Client: Which surface of the target does this nanobody cover?

Consultant: A patch made mostly of strands, mixing hydrophobic and polar side chains, on a bacterial putative ATP-dependent zinc protease domain-containing protein. Every structure and binding effect here is computed, not measured.

Client: Here is the target: MKILKQPPKTTIGWREWATLPELGIDLIKTKVDTGARTSALHAFALNPFTENGKNKIRFDIHPFQHNTDKVITCTADVIDIRWITDSGGHSEQRYVIKTPLTLAGITWPIEVTLTERDTMLFRMLLGRSAIRRRYIVDPARSFITKKGKV

And the starting binder: QVQLVESGGGSVQAGGSLRLSCAASGQTLSSYNVGWFRQAPGKEREGVAALYQIFGLTYYADSVKGRFTVSLDNAKNTVYLQMNSLKPEDTALYYCAAWPLNSARVRSRNGTAYWGQGTQVTVSA

This is the structural model for those sequences.
């Protein structure tokens, strides 16, 4: 039996800069959230539609923290609608998209929920499914991969 | 403005069936996602079933899948919940909701969801 070699896992800080290339987002600040399975992206102006039998969504994001002047309009395939009951007793439903993430020089597709909550301190949170196979997270460090560069 | 009025609740023995109705006035439900939620005493409100009309998708909670069916009659502007094989665990206050087509969420800062006042379903062992 042949054992497949696995690349060494890359160490990242609890927050890092990343790229979402198919969404046209060259630089976005992310926070690691090991308490969540699925990553989340803060989005607004959500417009779901179908195109050639495929479920899609157009949405806007603010790519920079504390800045609402820059808006990027994105389109992505919708792969799911996920229902969650939150601690306040309210059901929360989110569109789930699949899109490549580039982080620390590695690019691969991740699943991301679109959240309309405007109280997020970060535009994007990285859940366990985005990090478990490729990264080790150092909770004492920030932005150790490449500051301000994609 | 959309006004929603639920009906069809009541008491039934386990294994029985009920059909809930939610009649809408003010605007057509074809302009909204529509669905059913429930809240048992001491528990948080949970989603039961929904129609996401743009995608033609239906959602059912795992606890009701295969037993409950949601449907919309556009001519009567009424959404239904057919509940079969009822269990005591289905006992709850059932709410109808309508929310913007562009939102997966019943609660959205970009749009107003409309709720009915609820109809009680009680399932005896």
């Amino acid at each position: 039996m042949k054992i497949l070699k696995q690349p060494p896992k890359t160490t990242i800080g609890w927050r890092e800069w990343a790229t979402l290339p198919e969404l046209g987002i060259d630089l976005i600040k992310t926070k690691v959230d090991t308490g969540a399975r699925t990553s989340a992206l803060h989005a607004f102006a959500l417009n779901p539609f179908t195109e050639n039998g495929k479920n899609k969504i157009r949405f806007d994001i603010h790519p920079f923290q504390h800045n609402t002047d820059k808006v990027i309009t994105c389109t992505a395939d919708v792969i799911d609608i996920r229902w969650i009951t939150d601690s306040g007793g309210h059901s929360e439903q989110r569109y789930v998209i699949k899109t490549p993430l580039t982080l620390a020089g590695i690019t691969w597709p991740i699943e991301v929920t679109l959240t309309e909550r405007d109280t997020m301190l970060f535009r994007m949170l990285l859940g366990r499914s985005a990090i478990r196979r490729r990264y080790i997270v150092d909770p004492a460090r920030s932005f150790i991969t490449k500051k301000g560069k994609v | 403005q959309v006004q929603l009025v639920e009906s069809g609740g009541g008491s039934v023995q386990a294994g029985g069936s009920l059909r809930l109705s939610c009649a809408a006035s003010g605007q057509t439900l074809s302009s909204y996602n529509v669905g059913w939620f429930r809240q048992a005493p001491g528990k948080e409100r949970e989603g039961v079933a929904a129609l996401y009309q743009i995608f033609g998708l239906t959602y059912y909670a795992d606890s009701v899948k295969g037993r409950f069916t949601v449907s919309l009659d556009n001519a009567k502007n009424t959404v239904y919940l057919q509940m079969n094989s009822l269990k005591p665990e289905d006992t709850a206050l059932y709410y109808c909701a309508a929310w913007p087509l562009n939102s997966a969420r019943v609660r959205s800062r970009n749009g107003t969801a409309y709720w009915g006042q609820g109809t009680q379903v009680t399932v005896s062992a």

Numbering is sequential along each chain. In CDR2, binder F55 rests against target P48, N55, V78, I81 and Y95, while A50 has no steady contact. Does the A50→P/F55→L variant bind more tightly?

Consultant: No, far less tightly, by prediction, and without a reliable pose. Proline may distort the strand entering CDR2, but neither mutation is isolated.

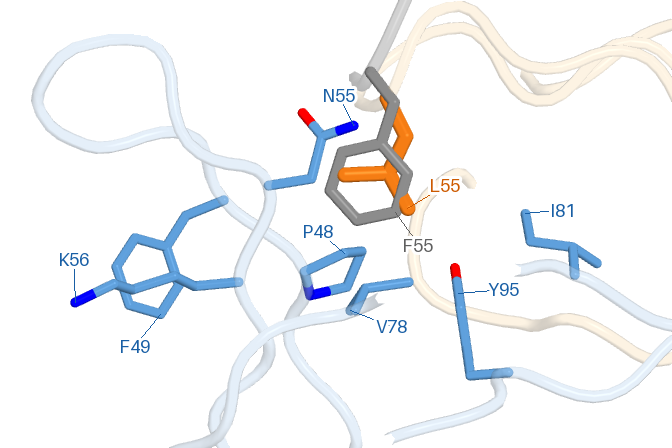
Binder F55→L near target P48, V78 and Y95, with the old side chain gray, the new orange and target residues blue. Dashes in these pictures mark polar contacts in a single prediction; only those that persist from model to model count as bonds in the text.

Client: Binder Y52 touches target I81; S108 in CDR3 makes no lasting contact. What would you expect from Y52→N/S108→E?

Consultant: Weaker binding, likely. N52 keeps target I81 and hydrogen-bonds to target Y95, while E108 finds no partner. That bond may not repay the lost ring.

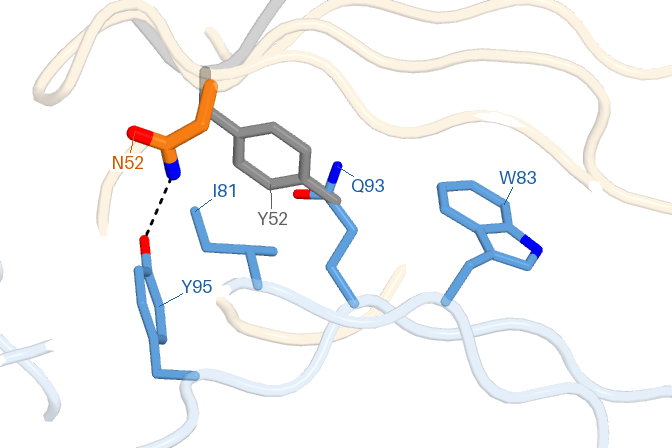
Binder Y52→N near target I81 and Y95.

Client: Binder L57, in CDR2, grazes target N55 and I81. What happens to affinity with L57→F?

Consultant: Predicted affinity falls, and the pose is uncertain. A rigid ring probably fits poorly here.

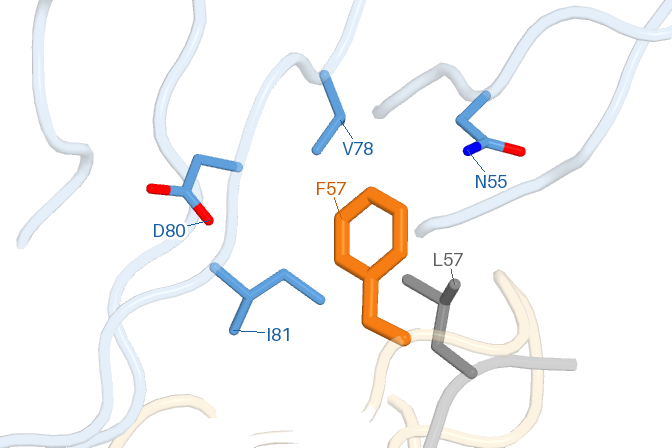
Binder L57→F near target N55, D80 and I81.

Client: Does Y52→I/R109→K bind more tightly? Binder Y52 lies on target I81, and R109 in CDR3 has no stable partner.

Consultant: No, less tightly in the model, with no dependable pose. Hydrophobicity alone may not suffice at 52, though K109 could contribute.

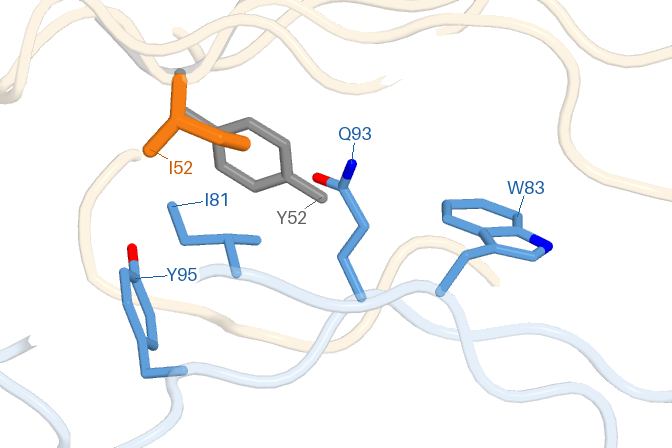
Binder Y52→I near target I81 and W83.

Client: What would you expect from F55→L/A104→P? Binder F55 sits among target P48, N55, V78, I81 and Y95; A104 in CDR3 meets target Q93, R94 and Y95.

Consultant: Expect stronger binding, probably; this becomes the working design. L55 gives up target I81 but adds a backbone hydrogen bond with target N55. P104 stays on target R94 and Y95, and binder N102 gains a backbone hydrogen bond with Y95. Proline may steady CDR3. Since leucine is tolerated here, A50→P looks responsible for the earlier loss.

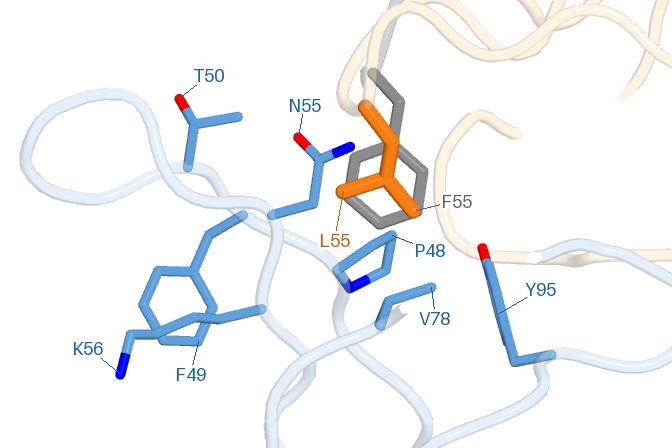
Binder F55→L near target P48, N55 and Y95.

Client: Binder R109 now hydrogen-bonds to target E116's backbone, and T112 has no steady contact. What does R109→S/T112→G do to affinity?

Consultant: Predicted affinity holds steady, so the working design stays. Neither new residue engages the target, suggesting that bond is dispensable.

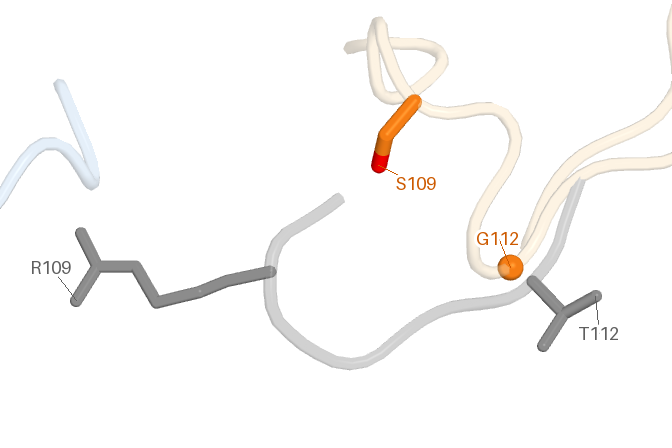
Binder R109→S/T112→G, with the old binder laid onto the new pose and no target residue close enough to draw.

Client: Binder L57 now touches target D80 and I81, and R105 in CDR3 forms salt bridges with target E92 and E116. Does L57→M/R105→F bind more tightly?

Consultant: Yes, more tightly, as modelled, and both mutations carry forward. M57 adds target N55 and V78. F105 meets target W83 and pairs backbones with target Q93. Flexible methionine may fit where phenylalanine cannot, and aromatic packing may outweigh exposed salt bridges, but the credit cannot be divided.

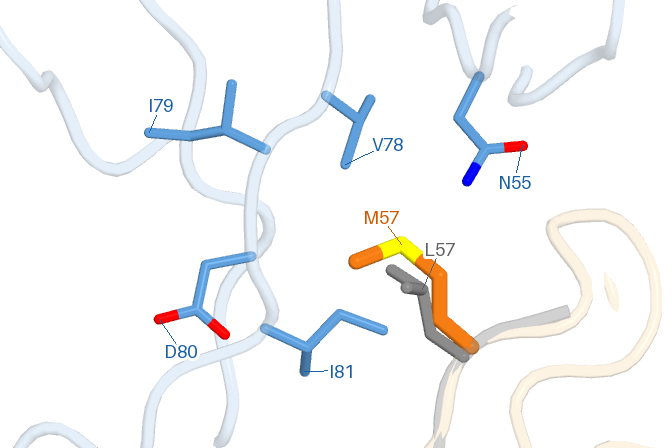
Binder L57→M near target N55, V78, D80 and I81.

Client: In CDR2, binder Y52 and Y59 both touch target I81 and Q93; Y52 hydrogen-bonds to Q93, and Y59 also reaches target W83. What would you expect from Y52→F/Y59→F?

Consultant: Expect much weaker binding. F52 keeps its packing but loses the hydrogen bond, F59 retains only target W83, and binder R109 loses a salt bridge to target E116. At least one hydroxyl seems to help position the binder.

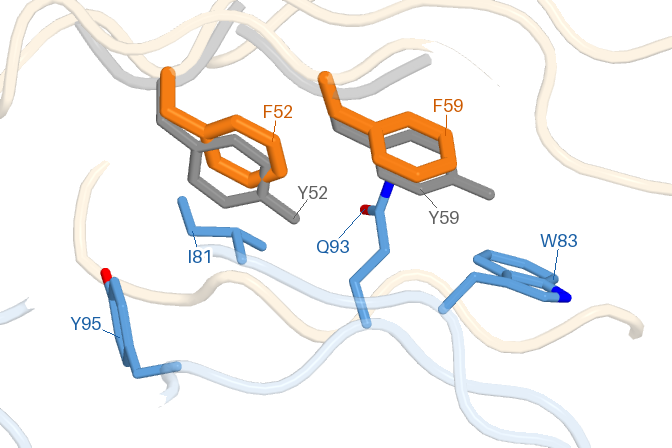
Binder Y52→F/Y59→F near target I81, W83 and Q93.

Client: Binder P100, in CDR3, has no lasting contact. What happens to affinity with P100→D?

Consultant: Computed affinity rises, and D100 joins the working design. It has no steady contact either, but binder F105 gains target E92 and binder R107 forms a salt bridge with target E116, while binder Y52 lets go of target Q93. The loop probably settles differently.

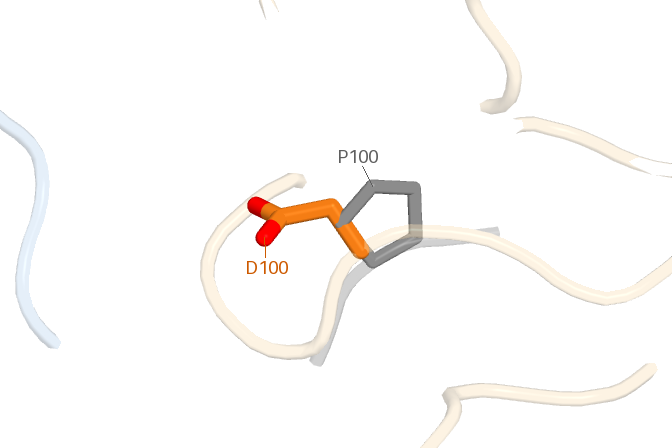
Binder P100→D, with no target residue close enough to draw.

Client: Binder I54 touches target P48; L55 touches target P48, F49, N55, V78 and Y95. Does I54→F/L55→V bind more tightly?

Consultant: No, far less tightly, by prediction, and no pose is convincing. Valine may be too short for this patch, or phenylalanine too bulky beside it.

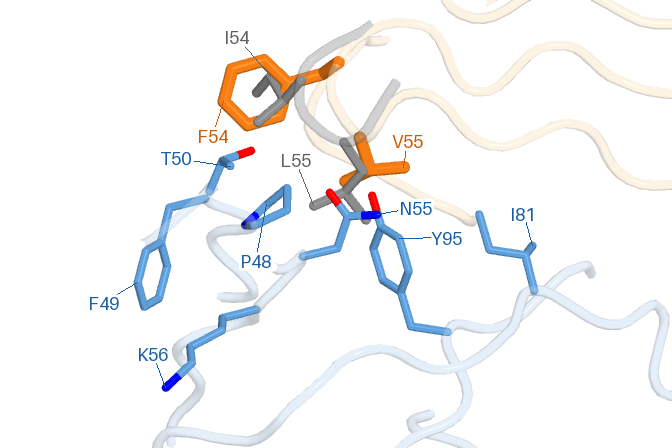
Binder I54→F/L55→V near target P48, F49 and Y95.

Client: What would you expect from Y52→R/R107→Y? Binder Y52 rests on target I81, and R107 pairs with target E116.

Consultant: Much weaker binding, likely, with the pose unresolved. Placing a charge beside hydrophobic I81 and removing a salt bridge could both hurt.

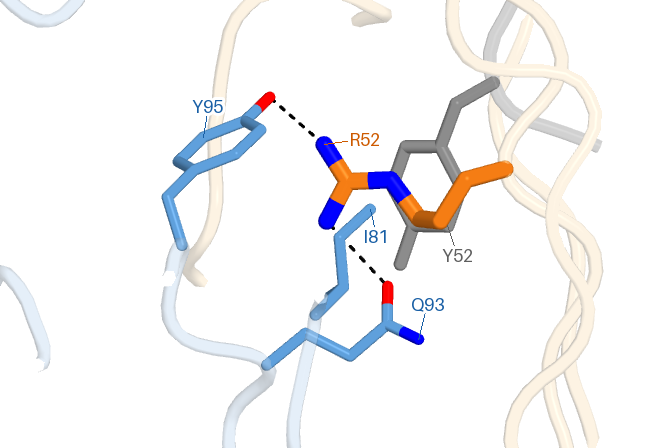
Binder Y52→R near target I81, Q93 and Y95.

Client: Binder Y52 and I54 contact target I81 and P48, respectively. How does affinity respond to Y52→W/I54→V?

Consultant: It falls in the model, although W52 adds target Q93 and V54 adds target F49. The contacts don't explain the drop.

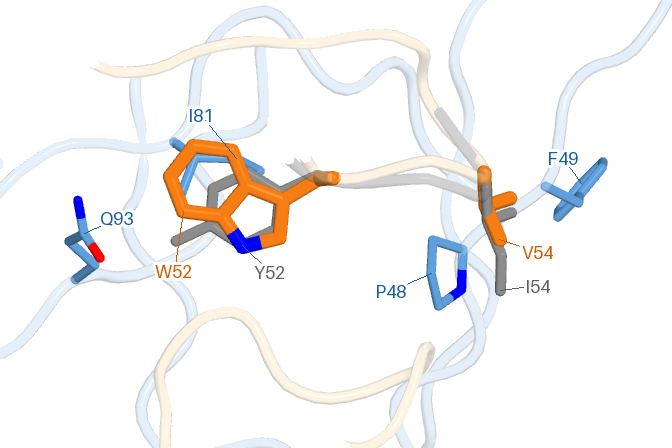
Binder Y52→W/I54→V near target P48, F49, I81 and Q93.

Client: Neither binder S31 in CDR1 nor V106 in CDR3 holds a steady contact. Does S31→N/V106→P bind more tightly?

Consultant: Yes, it is predicted to, and both enter the working design. Neither new residue engages the target, but binder F105 picks up target W83, and framework F37 picks up target Q93. Proline may brace its neighbour F105, though N31 could contribute.

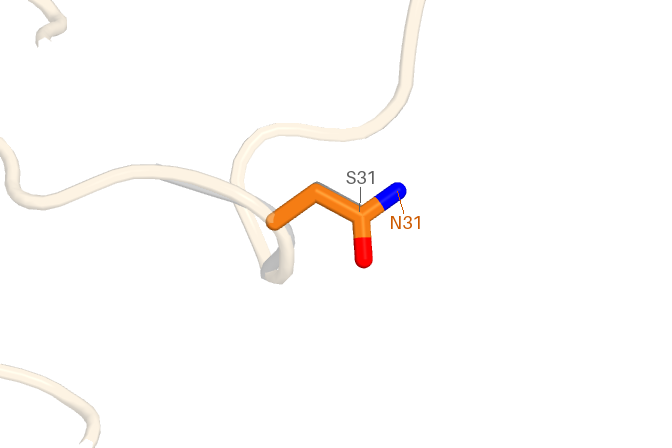
Binder S31→N, with no target residue close enough to draw.

Client: Binder L55 fills the patch around target P48, V78 and Y95; P104 lies along target Q93, R94 and Y95. What would you expect from L55→W/P104→T?

Consultant: Expect much weaker binding. W55 reaches target K56 and I57, and T104 hydrogen-bonds to target Q93's backbone. But binder N102 loses its bond with target Y95, and binder R107 a salt bridge with target E92. Extra bulk or a looser loop may shift the binder.

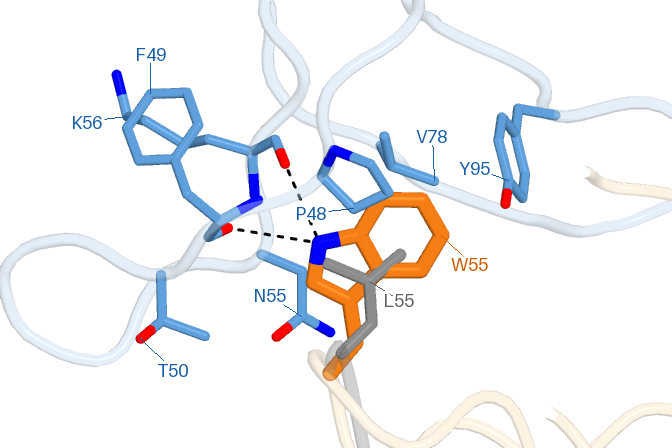
Binder L55→W near target F49, K56 and Y95.

Client: Starting from those same contacts, what does L55→N/P104→E do to affinity?

Consultant: Predicted affinity falls sharply, with no trustworthy pose. Polar side chains probably suit these largely nonpolar contacts poorly.

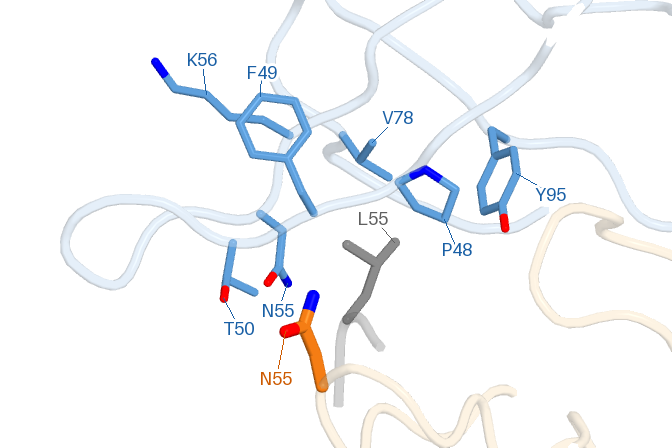
Binder L55→N, laid onto the earlier design's pose, near target P48, V78 and Y95.

Client: Which design is best overall?

Consultant: The one carrying S31→N/F55→L/L57→M/P100→D/A104→P/R105→F/V106→P, confidently modelled and predicted to bind far better than the start: QVQLVESGGGSVQAGGSLRLSCAASGQTLSNYNVGWFRQAPGKEREGVAALYQILGMTYYADSVKGRFTVSLDNAKNTVYLQMNSLKPEDTALYYCAAWDLNSPFPRSRNGTAYWGQGTQVTVSA

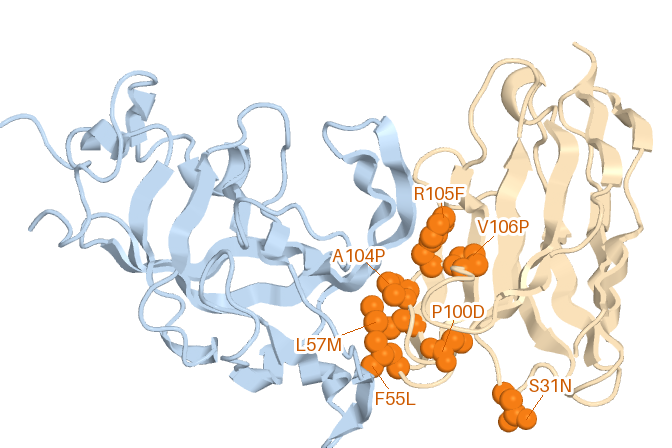
The final complex, with the target pale blue, the binder pale orange and side chains that differ from the start as orange spheres.

Client: What does this target want from a binder?

Consultant: The predictions favor aliphatic side chains at binder 54 and 55 against target P48 and F49, with leucine at 55 reaching V78 and Y95. They favor flexible methionine at 57 beside target D80 and I81, and tyrosines at 52 and 59 by target I81 and W83.

In CDR3, they favor N102 bonding with target Y95, prolines flanking an aromatic 105 on target W83 and Q93, arginine at 107 for target E92 and E116, and aspartate at 100.

They argue against phenylalanine at 57 and, less certainly because those mutations come paired, against proline at 50, replacing Y52, small, polar or oversized residues at 55, and polar ones at 104.